# Substitutions in a minibinder against a Knr4/Smi1-like protein

The target is a Knr4/Smi1-like domain-containing protein from Roseibacillus persicicus.

Target sequence: MPEVPEDMGIELAEFGTYPKEVLEKLNLPEQDLRILREVGFPTESAPFLSFSHNVGEALILFSELNPGAGDEFECYKYFGHNGTGDPICIDERDGSIVSLDHESGMTRRLYNSSLTQFAETLCLLAEAMHGGTNLDFMNELLKIDEPAAGETAIWATEHSQVI

Starting binder: LRQFRRNKDITRDMLRQFRKYAKEMIEEIEEEGGGEVSEEELAEFREFVEQVDEVSEELAEAETEEELEEIKERVSELYKIVLRLLRKRRRRR

Folding the sequences together gives this model.
């Protein structure tokens, strides 16, 4: 069993898996599903992200975990939380990875356009934080996922707070 | 009840991660050695860890939504502090 890595990179991170029944219910592109099916996902990653693998919570409909949420939240599958305690969800309408900002009434904020690009971005961040290279994180993010490098996405609007 | 415990678990995880990263930075600074700048930086991270430990103890004793909300406000402030410390260290590299 791998131990929790200090750099929070995918190579050294503790990975969790998801029940087959849960994955079968996800409405995601096959390449994204393959990641979750064949690799899993880290239990935590920089910057202060946590990804749930708890049965009955992970990848369950956000509105089931938060009764009383409006119908507009029925497209979100709960994935984890971030350093502000906000949910990280998969938006099944387009496969994007988002947070629901508690401070602004659960306003949708973009992390990445897809699970694959999100995973790539987490790897990029781990490399940038390692200190062994002079990576320009935002410039490399632009190459991976242009919308995620946008001014209103979490990586750009909180750049100075996470890196 | 279920929502309260989930929120408490989330808050505990946030504090655990703050502590983990701060401890990792302390270890890195200690391995680098030297300098008054290194001592100042080390003190900042150690003080942060003390604050995290204090809030973690209070969280363990929280039994009401009101208590948890007060703790979450303090955790939000700790988040801002750790981000500032990490940015400051990155610039020094």

All structures and binding effects here are computed predictions, not measurements.

## p.Lys72Arg/p.Ser76Glu

Lys72 and Ser76, in binder helix 3, have no steady target contacts. Our calculations indicate that this mutant favors complex formation, and it becomes the running best. Arg72 grazes target Thr84 and Gly85, while Glu76 hydrogen-bonds to target His102. That bond may outweigh repulsion from nearby target Glu103, though neither substitution is tested alone.

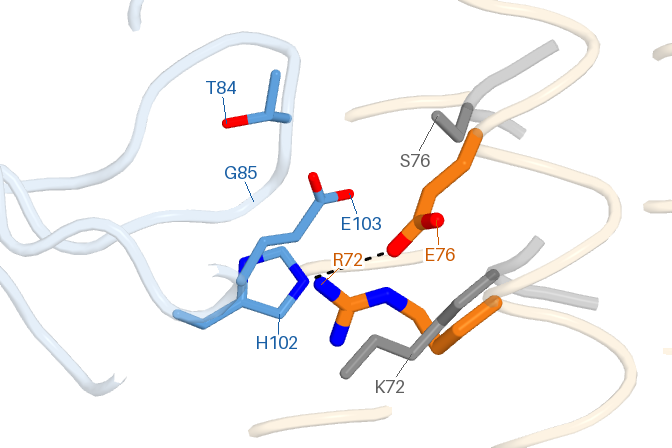
p.Lys72Arg/p.Ser76Glu beside target Thr84, Gly85, His102 and Glu103, with old side chains gray, new ones orange and target residues blue. The close-ups each come from a single predicted structure, whose polar contacts are dashed; some don't hold up in repeat predictions, and the text doesn't count them.

## p.Gln17Met/p.Arg72Leu

Gln17, in binder helix 1, rests on target Phe48 and hydrogen-bonds to Ser50 and the Leu49 backbone; binder Arg72 makes only glancing contact. This mutant is predicted to bind far more weakly than the running best. No reliable placement emerges, perhaps because methionine cannot replace glutamine's hydrogen bonds.

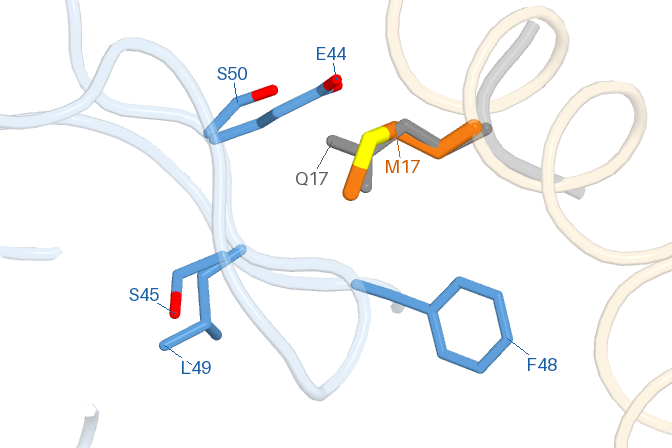
p.Gln17Met near target Phe48, Leu49 and Ser50.

## p.Phe18Leu/p.Leu83Ile/p.Leu86Thr

Binder Phe18 and Leu86 contact target Phe48, and binder Leu83 meets target Gln161. With these substitutions, affinity will probably stay put, and the running best is retained. Leu18 and Ile83 keep their partners, Thr86 brushes Gln161, and binder Tyr79 gains a hydrogen bond to Gln161. Preserved hydrophobic packing may explain the tolerance.

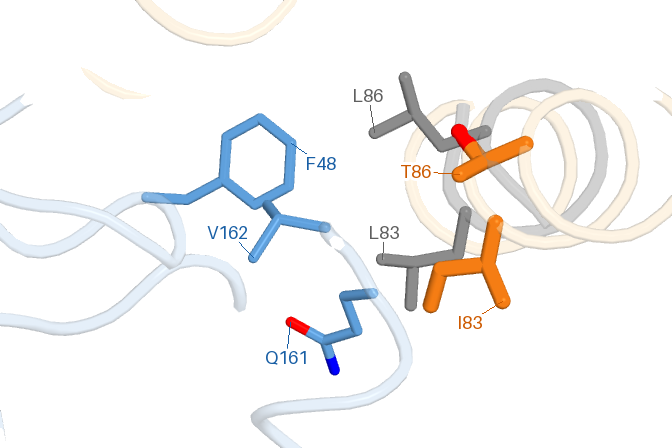
p.Leu83Ile/p.Leu86Thr near target Phe48, Gln161 and Val162.

## p.Arg72His/p.Leu83Met/p.Arg90Met

In binder helix 3, Arg72 skims target Thr84 and Gly85, Leu83 touches Gln161, and Arg90 lies against Ile163, hydrogen-bonding to its backbone and that of Ser160. The substitutions are expected to lower affinity sharply. The binder docks differently, with His72 on target Leu12, Met83 around Ile35 and Val39, and Met90 on Gln31. Losing Arg90's bonds may release the helix.

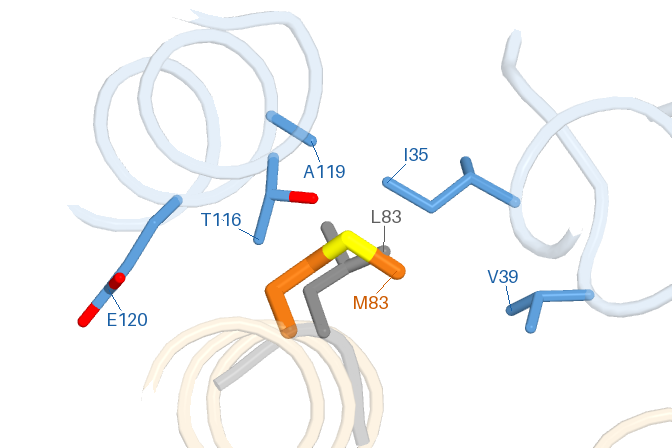
p.Leu83Met near target Ile35, Val39, Ala119 and Glu120.

## p.Tyr79Asn/p.Leu86Glu

Binder Tyr79 covers target Phe48, Gly83 and Thr84 and hydrogen-bonds to Glu158; binder Leu86 also contacts Phe48. The predicted binding verdict: worsened. Asn79 retains only Gly83, Glu86 meets target Met129, and the binder shifts, breaking its Lys20 salt bridge to target Glu44. Polar replacements probably cover Phe48 poorly.

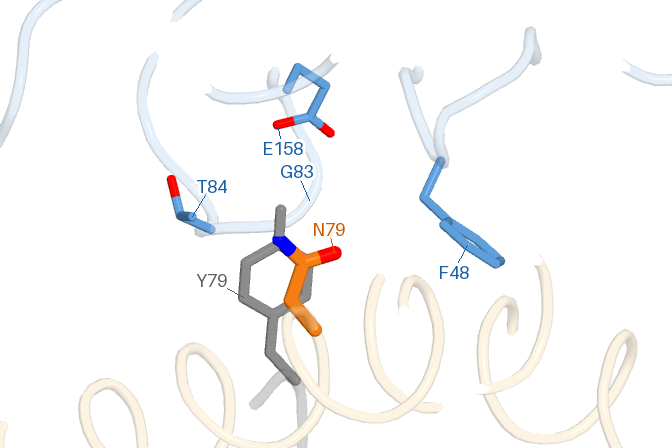
p.Tyr79Asn near target Phe48, Gly83, Thr84 and Glu158.

## p.Glu76Tyr/p.Val82Trp/p.Leu86Gln

Binder Glu76 bonds to target His102, while Val82 and Leu86 sit against target Phe48. These substitutions greatly reduce modelled affinity. The model finds no dependable arrangement; tryptophan may be too bulky for valine's space, but the other changes could contribute.

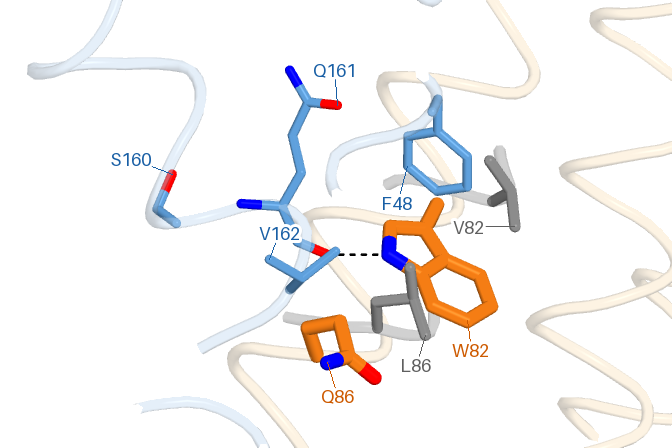
p.Val82Trp/p.Leu86Gln near target Phe48, Gln161 and Val162.

## p.Ile10Phe/p.Arg87Lys

Binder Ile10 leans on target His81, in a strand, and binder Arg87 just reaches target Gln161. Our calculations indicate that this pair strongly disfavors complex formation. The binder's placement becomes uncertain. Since Arg87 is peripheral, crowding by Phe10 is the likelier cause.

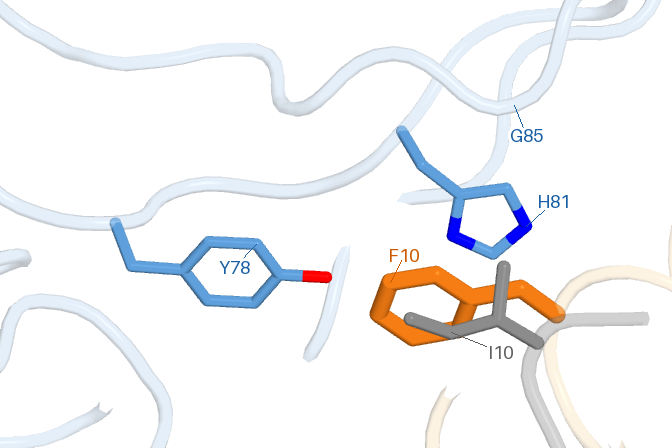
p.Ile10Phe near target Tyr78, His81 and Gly85.

## p.Glu76Arg/p.Tyr79Ser/p.Arg93Ser

Binder Glu76 bonds to target His102 beside Glu103, Tyr79 spans target Phe48, Gly83 and Thr84, and terminal Arg93 lacks steady contacts. This mutant underperforms the running best in predicted binding. Arg76 forms a salt bridge with Glu103, but Ser79 makes only faint contacts and Ser93 stays free. Losing the aromatic ring seemingly costs more than the charge pairing returns.

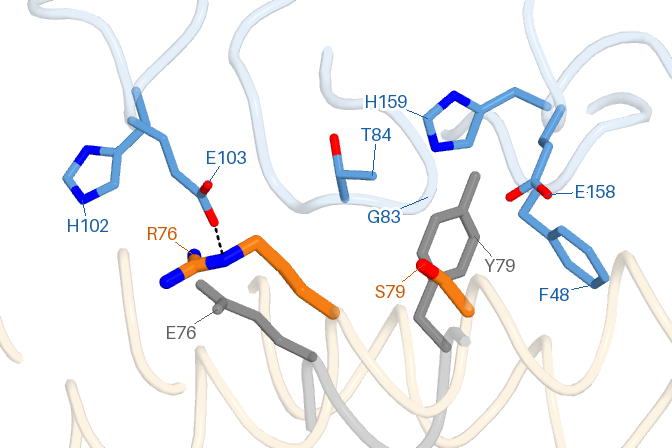
p.Glu76Arg/p.Tyr79Ser near target Phe48, Thr84, His102 and Glu103.

## p.Gln3Lys/p.Met14Leu/p.Glu31Lys

In binder helix 1, Gln3 grazes target Asn66, Met14 lies over target Thr84 and Gly85, and Glu31 has no partner. With this trio, affinity will probably fall steeply. The binder relocates, putting Leu14 on target Phe15, and neither lysine engages. Branched leucine may fit the original surface less well than flexible methionine.

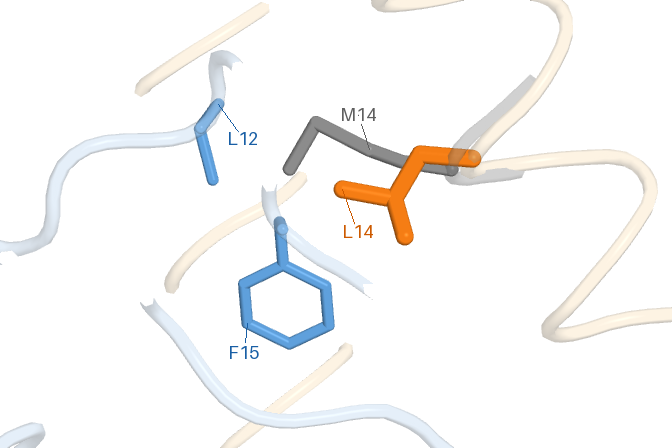
p.Met14Leu near target Leu12 and Phe15.

## p.Arg16Ala/p.Tyr79Glu/p.Arg93Lys

Binder Arg16 forms a salt bridge with target Glu44, Tyr79 covers the target's Phe48 patch, and Arg93 is unengaged. These substitutions are expected to lower affinity. Ala16 and Lys93 touch nothing consistently, Glu79 keeps only target Gly83, and the binder slides, losing hydrogen bonds from Asp13 and Gln17. Both the missing ring and the missing salt bridge plausibly matter.

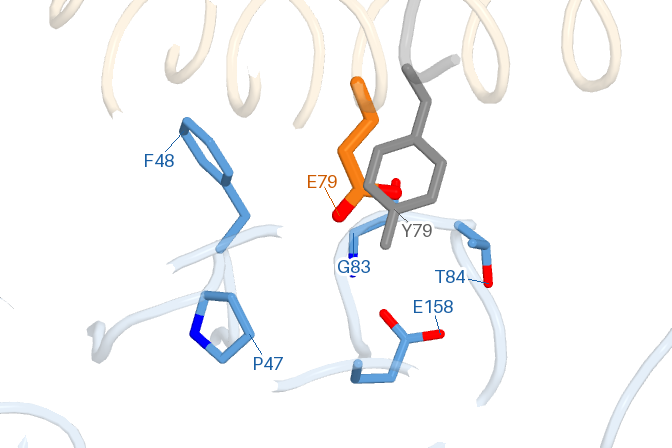
p.Tyr79Glu near target Phe48, Gly83, Thr84 and Glu158.

## p.Ile10Tyr/p.Met14His

Binder Ile10 contacts target His81, and Met14 contacts target Thr84 and Gly85. The computed binding verdict: much worsened. No convincing complex forms, suggesting that this closely packed stretch has little room for rings.

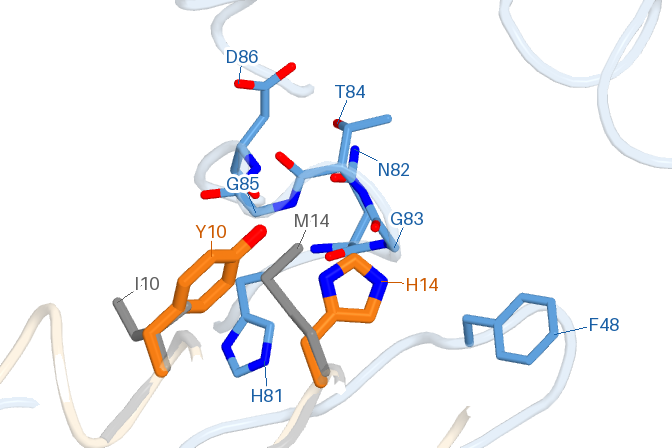
p.Ile10Tyr/p.Met14His near target His81, Thr84 and Gly85.

## p.Arg6Lys/p.Lys20Arg

Binder Arg6 pairs with target Glu57 and touches Leu65; binder Lys20 pairs with target Glu44. The exchange reduces predicted affinity. Yet both salt bridges survive, and Lys6 trades Leu65 for packing and a hydrogen bond with target Tyr78. The contacts do not explain the decline.

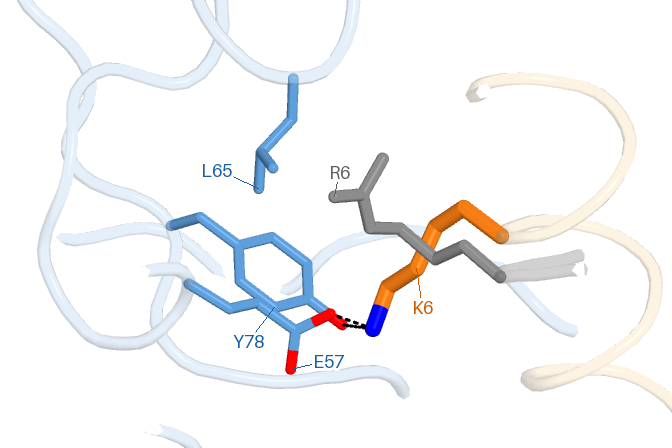
p.Arg6Lys near target Glu57, Leu65 and Tyr78.

## p.Arg6His/p.Gln17Arg/p.Phe18Tyr

Binder Arg6 engages target Glu57 and Leu65, Gln17 bonds to target Leu49 and Ser50, and both Gln17 and Phe18 touch target Phe48. Our calculations indicate that this mutant favors complex formation, making it the running best.

His6 hydrogen-bonds to target Glu57 and nestles against Leu65 and Tyr78. Arg17 keeps glutamine's contacts, adding a salt bridge to target Glu44 and a bond to the Ser45 backbone. Tyr18 stays on Phe48 while its hydroxyl reaches the target's Gly83 backbone. Adding polar bonds without sacrificing packing probably helps, although individual contributions are unresolved.

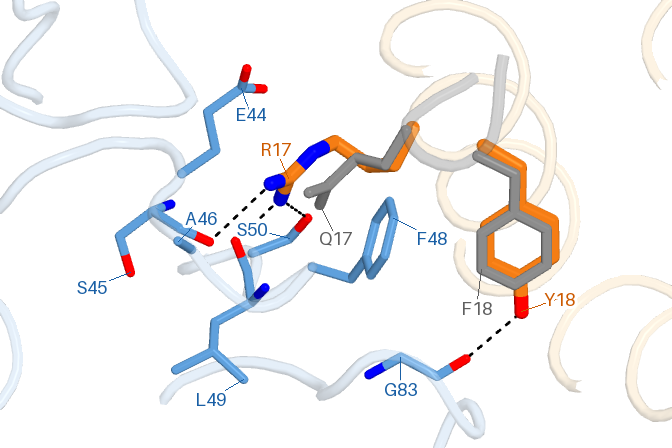
p.Gln17Arg/p.Phe18Tyr near target Glu44, Ser45, Phe48, Leu49, Ser50 and Gly83.

## p.Tyr18Met/p.Arg90Glu

Binder Tyr18 links target Phe48 and Gly83, while Arg90 rests on target Ile163. This mutant is predicted to bind far less well than the running best. The binder settles elsewhere, Met18 brushing target Val39 and Glu90 meeting Gln31. Because position 18 earlier tolerated leucine, reversing the charge at 90 beside an acidic target seems the stronger suspect.

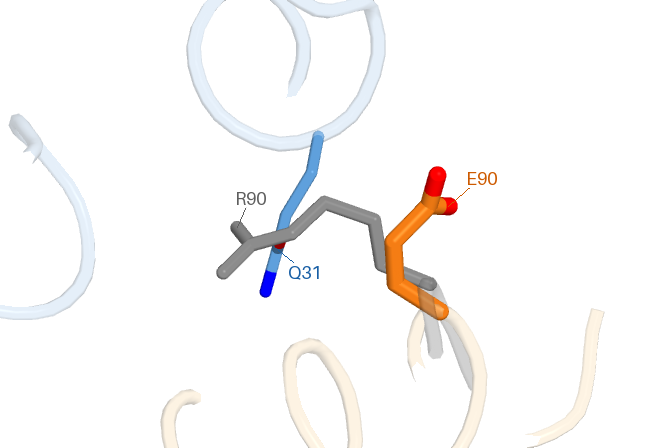
p.Arg90Glu near target Gln31.

## p.Arg17Lys/p.Arg87Thr

Binder Arg17 bonds with target Glu44, Ser45, Leu49 and Ser50; binder Arg87 skims target Ser160 and Gln161. After these substitutions, affinity will probably drop markedly. No trustworthy docking remains. Lysine keeps the charge but presumably cannot span the loop as the branched polar ends of arginine and glutamine do, though Thr87 may share responsibility.

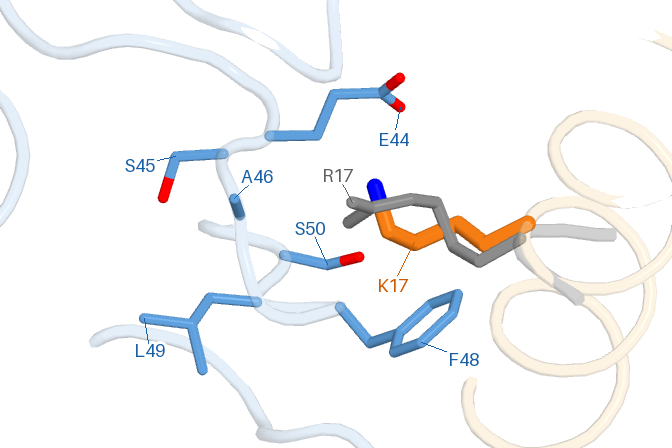
p.Arg17Lys near target Glu44, Ser45, Leu49 and Ser50.

## What the predictions favor

The best design carries p.Arg6His/p.Gln17Arg/p.Phe18Tyr/p.Lys72Arg/p.Ser76Glu. It is predicted to bind far better than the starting binder, through a confidently modelled interface.

Final binder: LRQFRHNKDITRDMLRRYRKYAKEMIEEIEEEGGGEVSEEELAEFREFVEQVDEVSEELAEAETEEELEEIRERVEELYKIVLRLLRKRRRRR

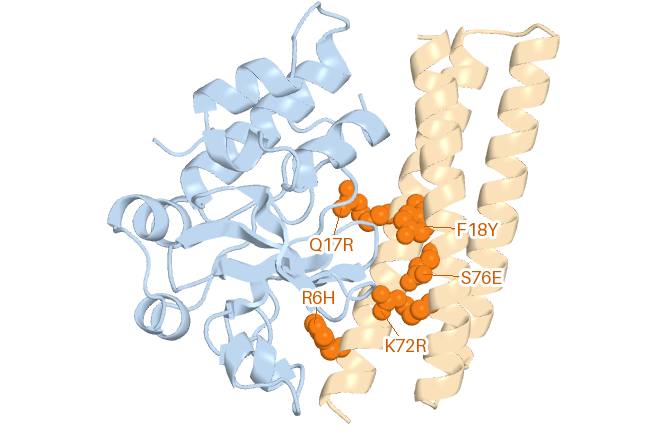
The final complex, with the target pale blue, the binder pale orange and substituted side chains as orange spheres.

The predictions favor surrounding target Phe48 with aromatic and aliphatic side chains: binder Tyr18, Tyr21, Tyr79 and Val82. Along the same target loop, they favor binder Arg17 for its network of hydrogen bonds, with Arg16 and Lys20 answering target Glu44 and Asp13 bonding to target Ser50 and His81. Binder Ile10 and Met14 suit the surface from target His81 to Gly85. At the edges, binder His6 meets target Glu57, Arg72 bonds to the Thr84 backbone, Glu76 to His102, and Arg90 lies against Ile163.

Since every mutant combines substitutions, the cautions are inferences. The predictions argue against rings at binder position 10, replacing Met14 or Arg90, methionine or lysine at 17, smaller polar residues at 79, and tryptophan at 82.